Interviewer: What surface of the target does the binder cover?

Designer: Two helices and the adjoining loops and strand of an Lrp/AsnC family transcriptional regulator from the Terrabacteria group. The structures and binding effects are all computed estimates, not measurements.

Interviewer: The target is: MKAYMFINAMRGQSLALTKAIRVVGGVTGADAITGDYDIVAMVEARDLADLRTTMAGVQAIDGILKTTTCMVLSD

The starting antibody Fv is: VH: EVQLVESGGGLVQPGGSLRLSCAASGFTITVRYIHWVRQAPGKGLEWVGAILPIISNTNYADSVKGRFTISADTSKNTAYLQMNSLRAEDTAVYYCARLVIRRGQPELEYWGQGTLVTVSS VL: DIQMTQSPSSLSASVGDRVTITCRASQVIKSYLAWYQQKPGKAPKLLIYAASRLASGVPSRFSGSGSGTDFTLTISSLQPEDFATYYCQQGYIFPWTFGQGTKVEIK

Computed backbone of the complex, before any changes:
Amino acid sequence: MKAYMFINAMRGQSLALTKAIRVVGGVTGADAITGDYDIVAMVEARDLADLRTTMAGVQAIDGILKTTTCMVLSD
Amino acid sequence: EVQLVESGGGLVQPGGSLRLSCAASGFTITVRYIHWVRQAPGKGLEWVGAILPIISNTNYADSVKGRFTISADTSKNTAYLQMNSLRAEDTAVYYCARLVIRRGQPELEYWGQGTLVTVSS
Amino acid sequence: DIQMTQSPSSLSASVGDRVTITCRASQVIKSYLAWYQQKPGKAPKLLIYAASRLASGVPSRFSGSGSGTDFTLTISSLQPEDFATYYCQQGYIFPWTFGQGTKVEIK
């Protein structure tokens, strides 16, 4: 399963925190972006338990102020 | 229980060097910002800098850039402040502190007891 | 760098008094403002985060207000244990900066 995490970060730290997020197991990509969020991360997981572990790993990184996780809808 | 314990303070001559340690327990420092804050005798608090150990991301106050280096050893769960080219104005109690984010707001909730650095001839 | 200016530098008050301390930032910091209490020989203790929220275990007589550049810490009824120095601190952007401190003395 695939999800996107949209992230707000401490001001001025988005590029550094993007590097930290990429280290977390299950994160397949992360980029600093413009707009209402500072960082977007792509997450791939085998099941919901695996996804929650990856989300917790990202959320545990200091400097991350808020996260919003959106599941990818498959047809 | 979250604890931070500073060590390595002492008396040093101007131009000298000293390394402070911040040993953490009750949490792992790998993904946590660890901050250094100092307080000269009879003076206010001054932020010195911070590290995010997982990627060795550091930030410093202008007053210490080029002279101080913050590092971390995650296998020892310890952060370090290497102080070089010390000056009399660096005399202070040095605290380490851990960031906590609540409701999207970063604050320093956990502090060590401090270690005194005295720079004098 | 964002300068934080506290007022007053010191004050004397009686037990039961309402005490107000102000903090001004040199530029907009939204609500990224914390208040700390420090007693002699001790590390600072977080009182208020996000300009207005009480930290865990902090008595309700402490309150914070403000946003943008102007912030206030209020002690509604001063107690003997509130004798301390108080610092504001911006957490908006590195380098983080503190106000110069306000010493509260009990008459």

Numbering is sequential along each chain; H: and L: mark heavy and light, and target residues have no prefix. What about H:leucine 52 to glycine with L:tyrosine 92 to phenylalanine?

Designer: H:Leu52 grazes Leu17, Ala20, Ile61 and Asp62; L:Tyr92 lies against Arg11 and hydrogen-bonds to it. The mutant is predicted to bind more weakly. Glycine makes no steady contact and phenylalanine loses the hydrogen bond; either could matter.

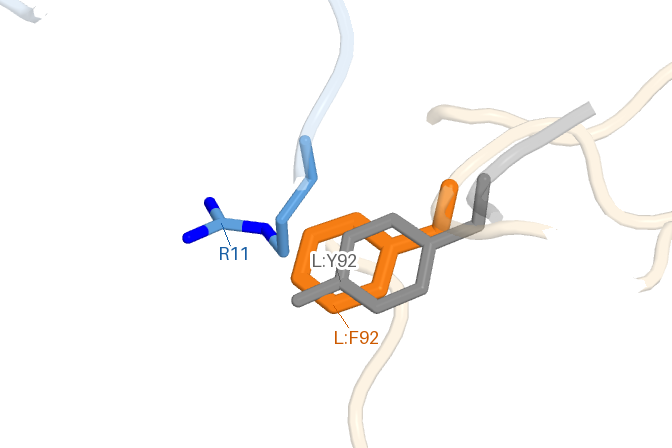
L:tyrosine 92 to phenylalanine beside Arg11, with the old side chain gray, the new orange and the target blue. The close-ups each come from a single predicted structure, whose polar contacts are dashed; the text counts only contacts that most of the models share.

Interviewer: And H:arginine 32 to lysine with H:asparagine 59 to leucine?

Designer: H:Arg32 bonds to the Ala60 backbone and salt-bridges Asp62; H:Asn59 brushes Gln13. Predicted binding is about unchanged, so the starting design stays. Lysine keeps both interactions, probably through its positive charge, and leucine rests on Gln13.

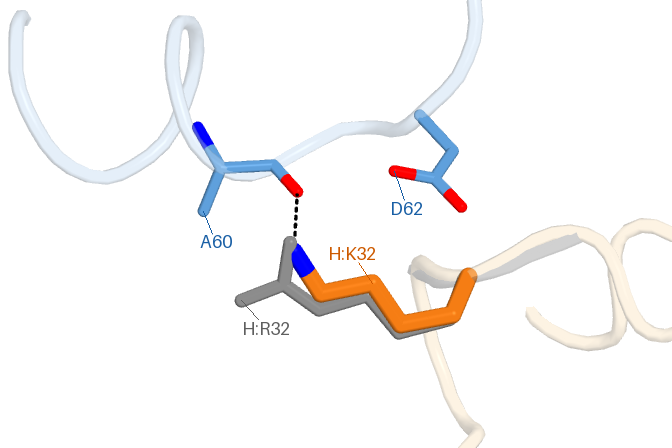
H:arginine 32 to lysine, with Ala60 and Asp62.

Interviewer: What about H:leucine 99 to lysine with L:isoleucine 93 to glutamine?

Designer: These residues sit against Asp62 and Arg11, respectively. The mutant is predicted to bind far more weakly, with no reliable pose. Lysine could complement Asp62 but may be too long here.

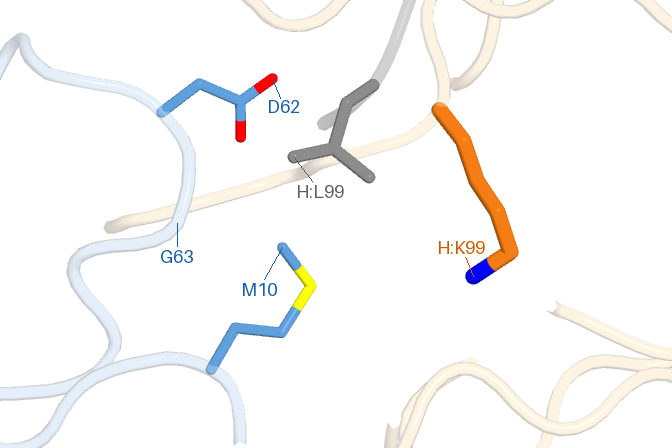
H:leucine 99 to lysine, with Met10, Asp62 and Gly63.

Interviewer: H:valine 31 to asparagine with H:leucine 52 to tyrosine?

Designer: H:Val31 touches Ala60 and Ile61 and makes a backbone hydrogen bond with Asp62; H:Leu52 skims the surface nearby. This pair is predicted to bind much more weakly, and its placement is uncertain. Asparagine may suit that nonpolar patch poorly, or tyrosine may crowd it.

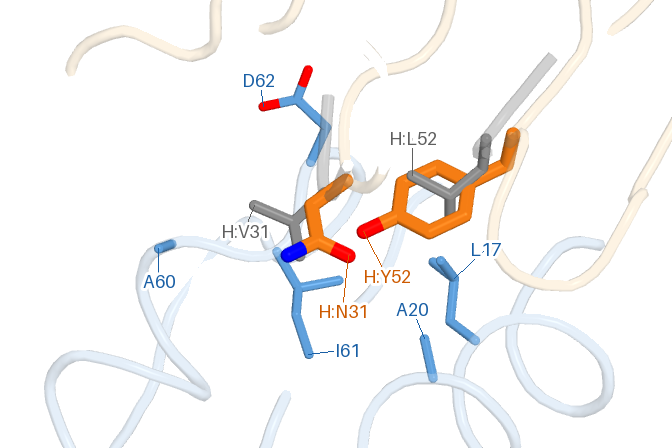
H:valine 31 to asparagine and H:leucine 52 to tyrosine, with Leu17, Ala20, Ala60, Ile61 and Asp62.

Interviewer: H:threonine 28 to serine with H:leucine 99 to serine?

Designer: H:Thr28 has no steady contact, while H:Leu99 meets Asp62. The mutant is predicted to bind more tightly and becomes the best design so far. H:Ser99 hydrogen-bonds to Asp62, though H:Arg32 loses its salt bridge. A small hydroxyl plausibly suits the carboxylate, but H:Ser28 could contribute indirectly.

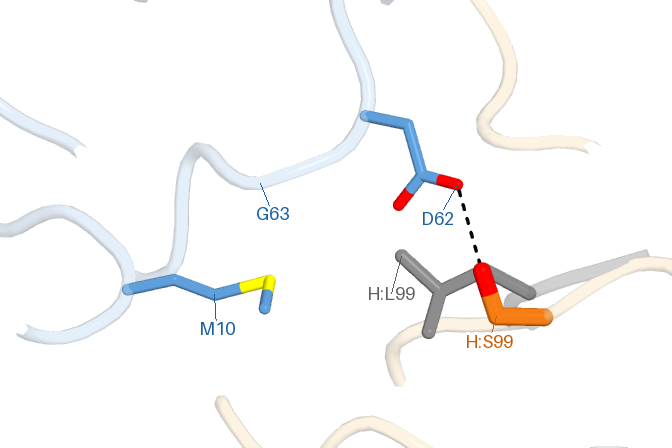
H:leucine 99 to serine, with Met10, Asp62 and Gly63.

Interviewer: From there, H:leucine 52 to phenylalanine with L:tyrosine 32 to arginine?

Designer: H:Leu52 lightly touches Leu17 and its neighbors; L:Tyr32 rests on Leu65. The mutant is predicted to bind far more weakly, without a dependable pose. The ring may not fit, or arginine may be a poor partner for nonpolar Leu65.

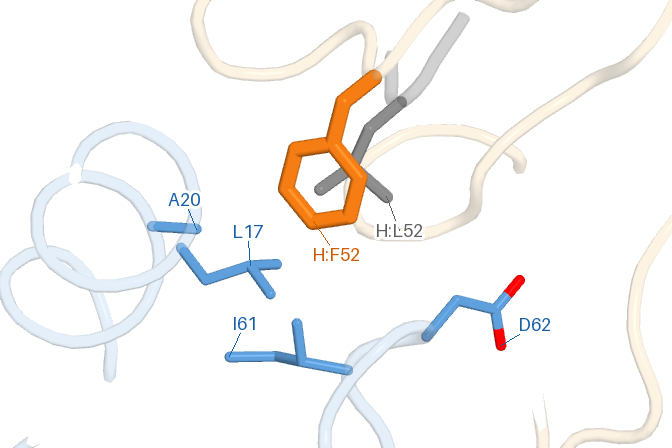
H:leucine 52 to phenylalanine, with Leu17, Ala20, Ile61 and Asp62.

Interviewer: H:arginine 32 to serine with L:phenylalanine 94 to lysine?

Designer: H:Arg32 now only grazes Ala60 and Asp62; L:Phe94 lies against Met10 and Gln13. These replacements give a design predicted to bind much more weakly, with no settled placement. Putting a charge beside Met10 in place of a ring may be costly.

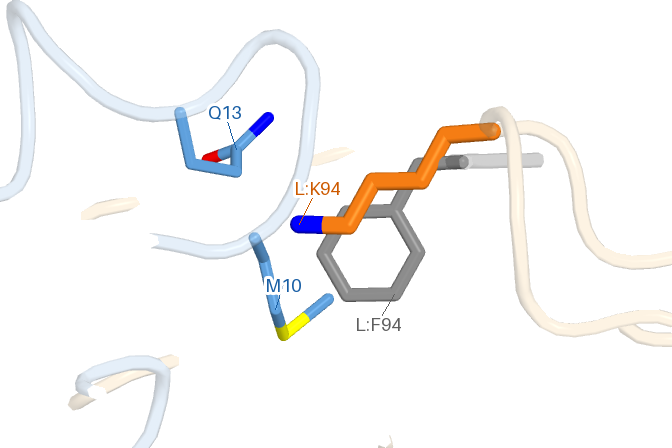
L:phenylalanine 94 to lysine, laid onto the earlier design's pose, with Met10 and Gln13.

Interviewer: H:isoleucine 54 to aspartate with L:tyrosine 92 to arginine?

Designer: H:Ile54 contacts Val23, and L:Tyr92 bonds to Arg11. The mutant is predicted to bind far more weakly, and no clear pose emerges. Aspartate probably mismatches Val23, and arginine may repel Arg11.

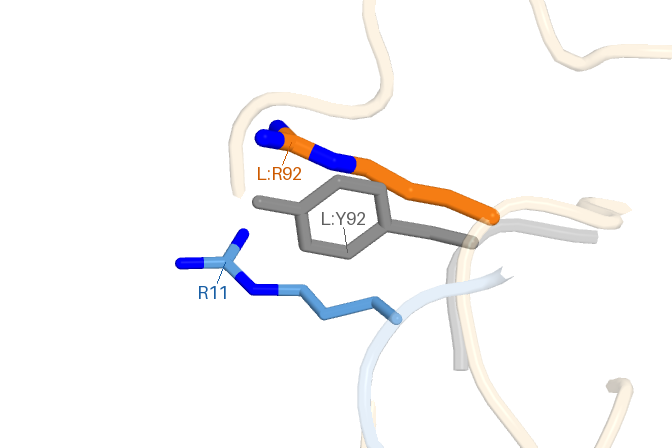
L:tyrosine 92 to arginine, with Arg11.

Interviewer: H:arginine 32 to asparagine with L:phenylalanine 94 to tryptophan?

Designer: The arginine brushes Ala60 and Asp62; the phenylalanine covers Met10 and Gln13. This pair is predicted to bind much more weakly, leaving the pose unresolved. Tryptophan may be oversized, or H:Arg32 may matter more than its contacts suggest.

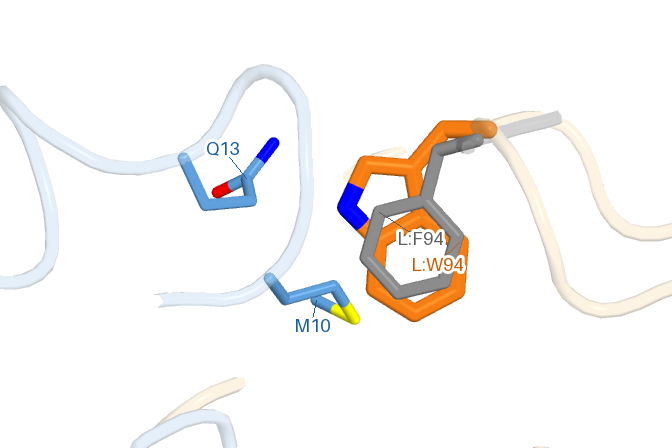
L:phenylalanine 94 to tryptophan, with Met10 and Gln13.

Interviewer: H:valine 31 to isoleucine with H:isoleucine 55 to valine?

Designer: H:Val31 sits on Ala60 and Ile61, H:Ile55 on Ala16, Lys19 and Ala20. Predicted to bind more tightly, this mutant becomes the best design so far. H:Ile31 keeps the same partners, H:Val55 releases Ala16, and H:Tyr33 settles against Gln13. The paired size changes may improve the fit across both helices.

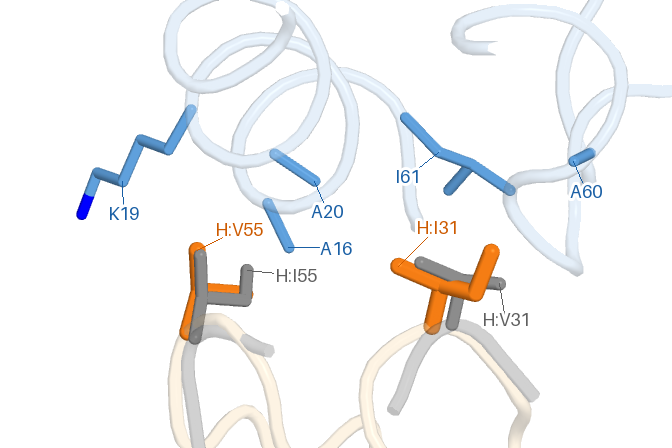
H:valine 31 to isoleucine and H:isoleucine 55 to valine, with Ala16, Lys19, Ala20, Ala60 and Ile61.

Interviewer: On that design, H:arginine 32 to glutamine with L:tyrosine 92 to glutamate?

Designer: H:Arg32 rests against Asp62 here, and L:Tyr92 bonds to Arg11. The mutant is predicted to bind more weakly. Glutamate salt-bridges Arg11, but glutamine hardly reaches Ala60 or Asp62. Losing the positive charge near Asp62 may outweigh the bridge.

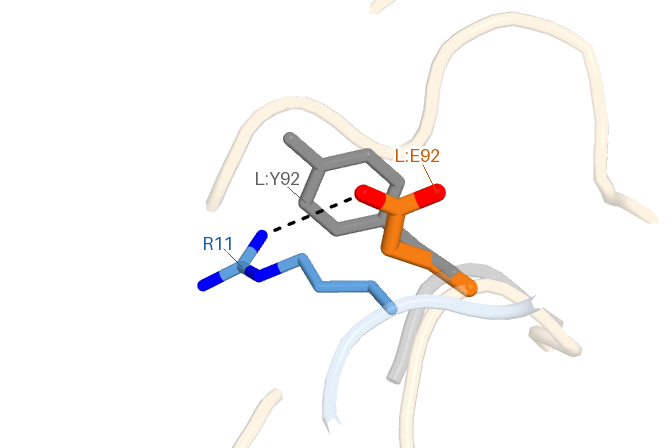
L:tyrosine 92 to glutamate, with Arg11.

Interviewer: H:leucine 52 to alanine with H:asparagine 57 to aspartate?

Designer: H:Leu52 skims Leu17, Ala20 and Asp62; H:Asn57 touches Ala16. The result is predicted to bind far more weakly, with no trustworthy pose. Smaller and larger replacements of H:Leu52 both accompany losses, suggesting its size matters, though none comes alone.

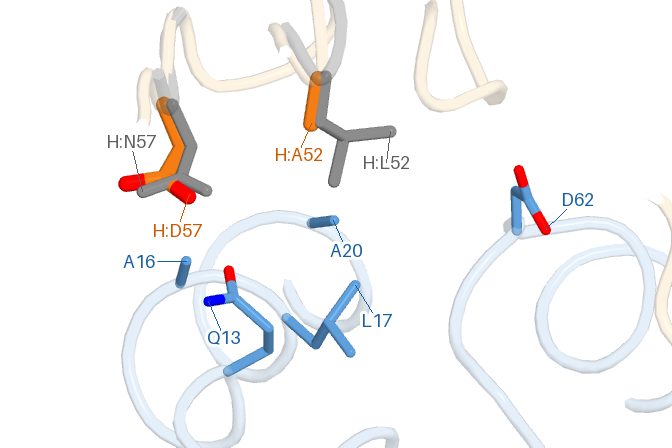
H:leucine 52 to alanine and H:asparagine 57 to aspartate, with Gln13, Ala16, Leu17, Ala20 and Asp62.

Interviewer: H:tyrosine 33 to phenylalanine with L:tyrosine 92 to glutamate?

Designer: H:Tyr33 touches Met10 and hydrogen-bonds to Gln13 and, through its backbone, Asp62; L:Tyr92 bonds to Arg11. Predicted binding stays about level, so neither replacement is kept. Phenylalanine holds Asp62 but loses Met10 and Gln13, perhaps cancelling glutamate's salt bridge to Arg11.

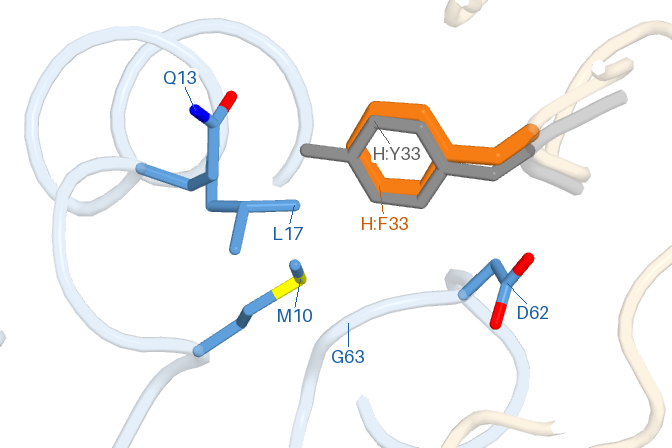
H:tyrosine 33 to phenylalanine, with Met10, Gln13, Leu17, Asp62 and Gly63.

Interviewer: L:tyrosine 92 to glutamate with L:tryptophan 96 to phenylalanine?

Designer: The old rings contact Arg11 and Met10, respectively. The mutant is predicted to bind more tightly and is now the best design so far. Glutamate bridges to Arg11, phenylalanine retains Met10, and H:Arg103 reaches Gln59, while H:Tyr33 loses some packing. The charge pairing probably helps, but its effect cannot be separated from the smaller ring's.

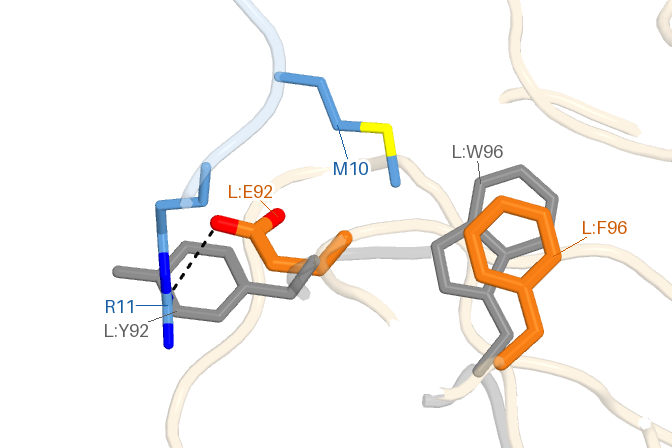
L:tyrosine 92 to glutamate and L:tryptophan 96 to phenylalanine, with Met10 and Arg11.

Interviewer: H:glycine 104 to aspartate with L:isoleucine 93 to threonine?

Designer: H:Gly104 grazes Ile64 and Leu65; L:Ile93 lies against Arg11. This mutant is predicted to bind far more weakly. Threonine adds a hydrogen bond to the Arg11 backbone, but aspartate presses on Leu65 and H:Arg32 leaves Asp62. A charge against leucine may be the cost.

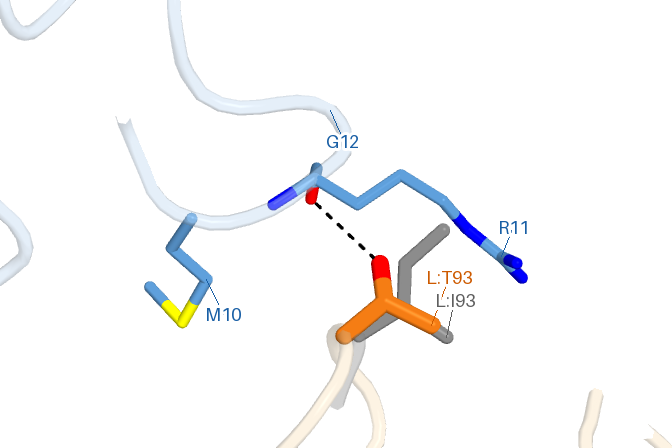
L:isoleucine 93 to threonine, with Met10, Arg11 and Gly12.

Interviewer: Which design is best overall?

Designer: The one carrying H:Ser28, H:Ile31, H:Val55, H:Ser99, L:Glu92 and L:Phe96. It is predicted to bind far more tightly than the start, with a confidently modelled interface: VH: EVQLVESGGGLVQPGGSLRLSCAASGFSITIRYIHWVRQAPGKGLEWVGAILPIVSNTNYADSVKGRFTISADTSKNTAYLQMNSLRAEDTAVYYCARSVIRRGQPELEYWGQGTLVTVSS VL: DIQMTQSPSSLSASVGDRVTITCRASQVIKSYLAWYQQKPGKAPKLLIYAASRLASGVPSRFSGSGSGTDFTLTISSLQPEDFATYYCQQGEIFPFTFGQGTKVEIK

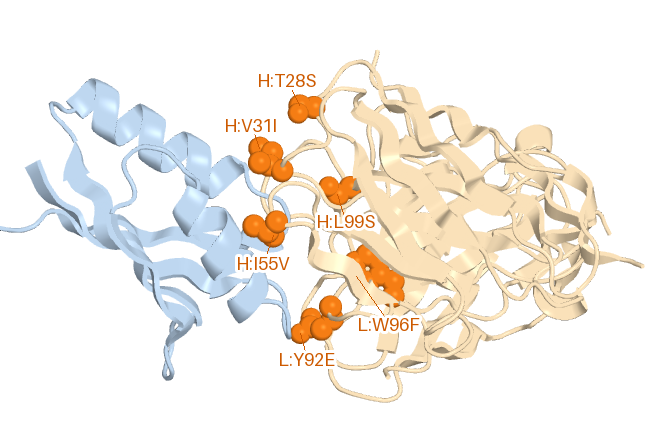
The final complex, with the target pale blue, the binder pale orange and changed side chains as orange spheres.

Interviewer: What does this target want from a binder?

Designer: Around Asp62, the predictions favor serine at H:99, a positive side chain at H:32, and backbone hydrogen bonds from H:31 and H:33. They favor branched nonpolar residues at H:31, H:54 and H:55 against the helices, leucine at H:52, and phenylalanines at L:94 and L:96 over Met10. Arg11 appears to suit glutamate at L:92 with isoleucine at L:93. Because replacements come in pairs, the cautions are tentative: avoid resizing H:52, enlarging L:94, facing Arg11 with a positive charge, or placing charges against Met10, Val23 or Leu65.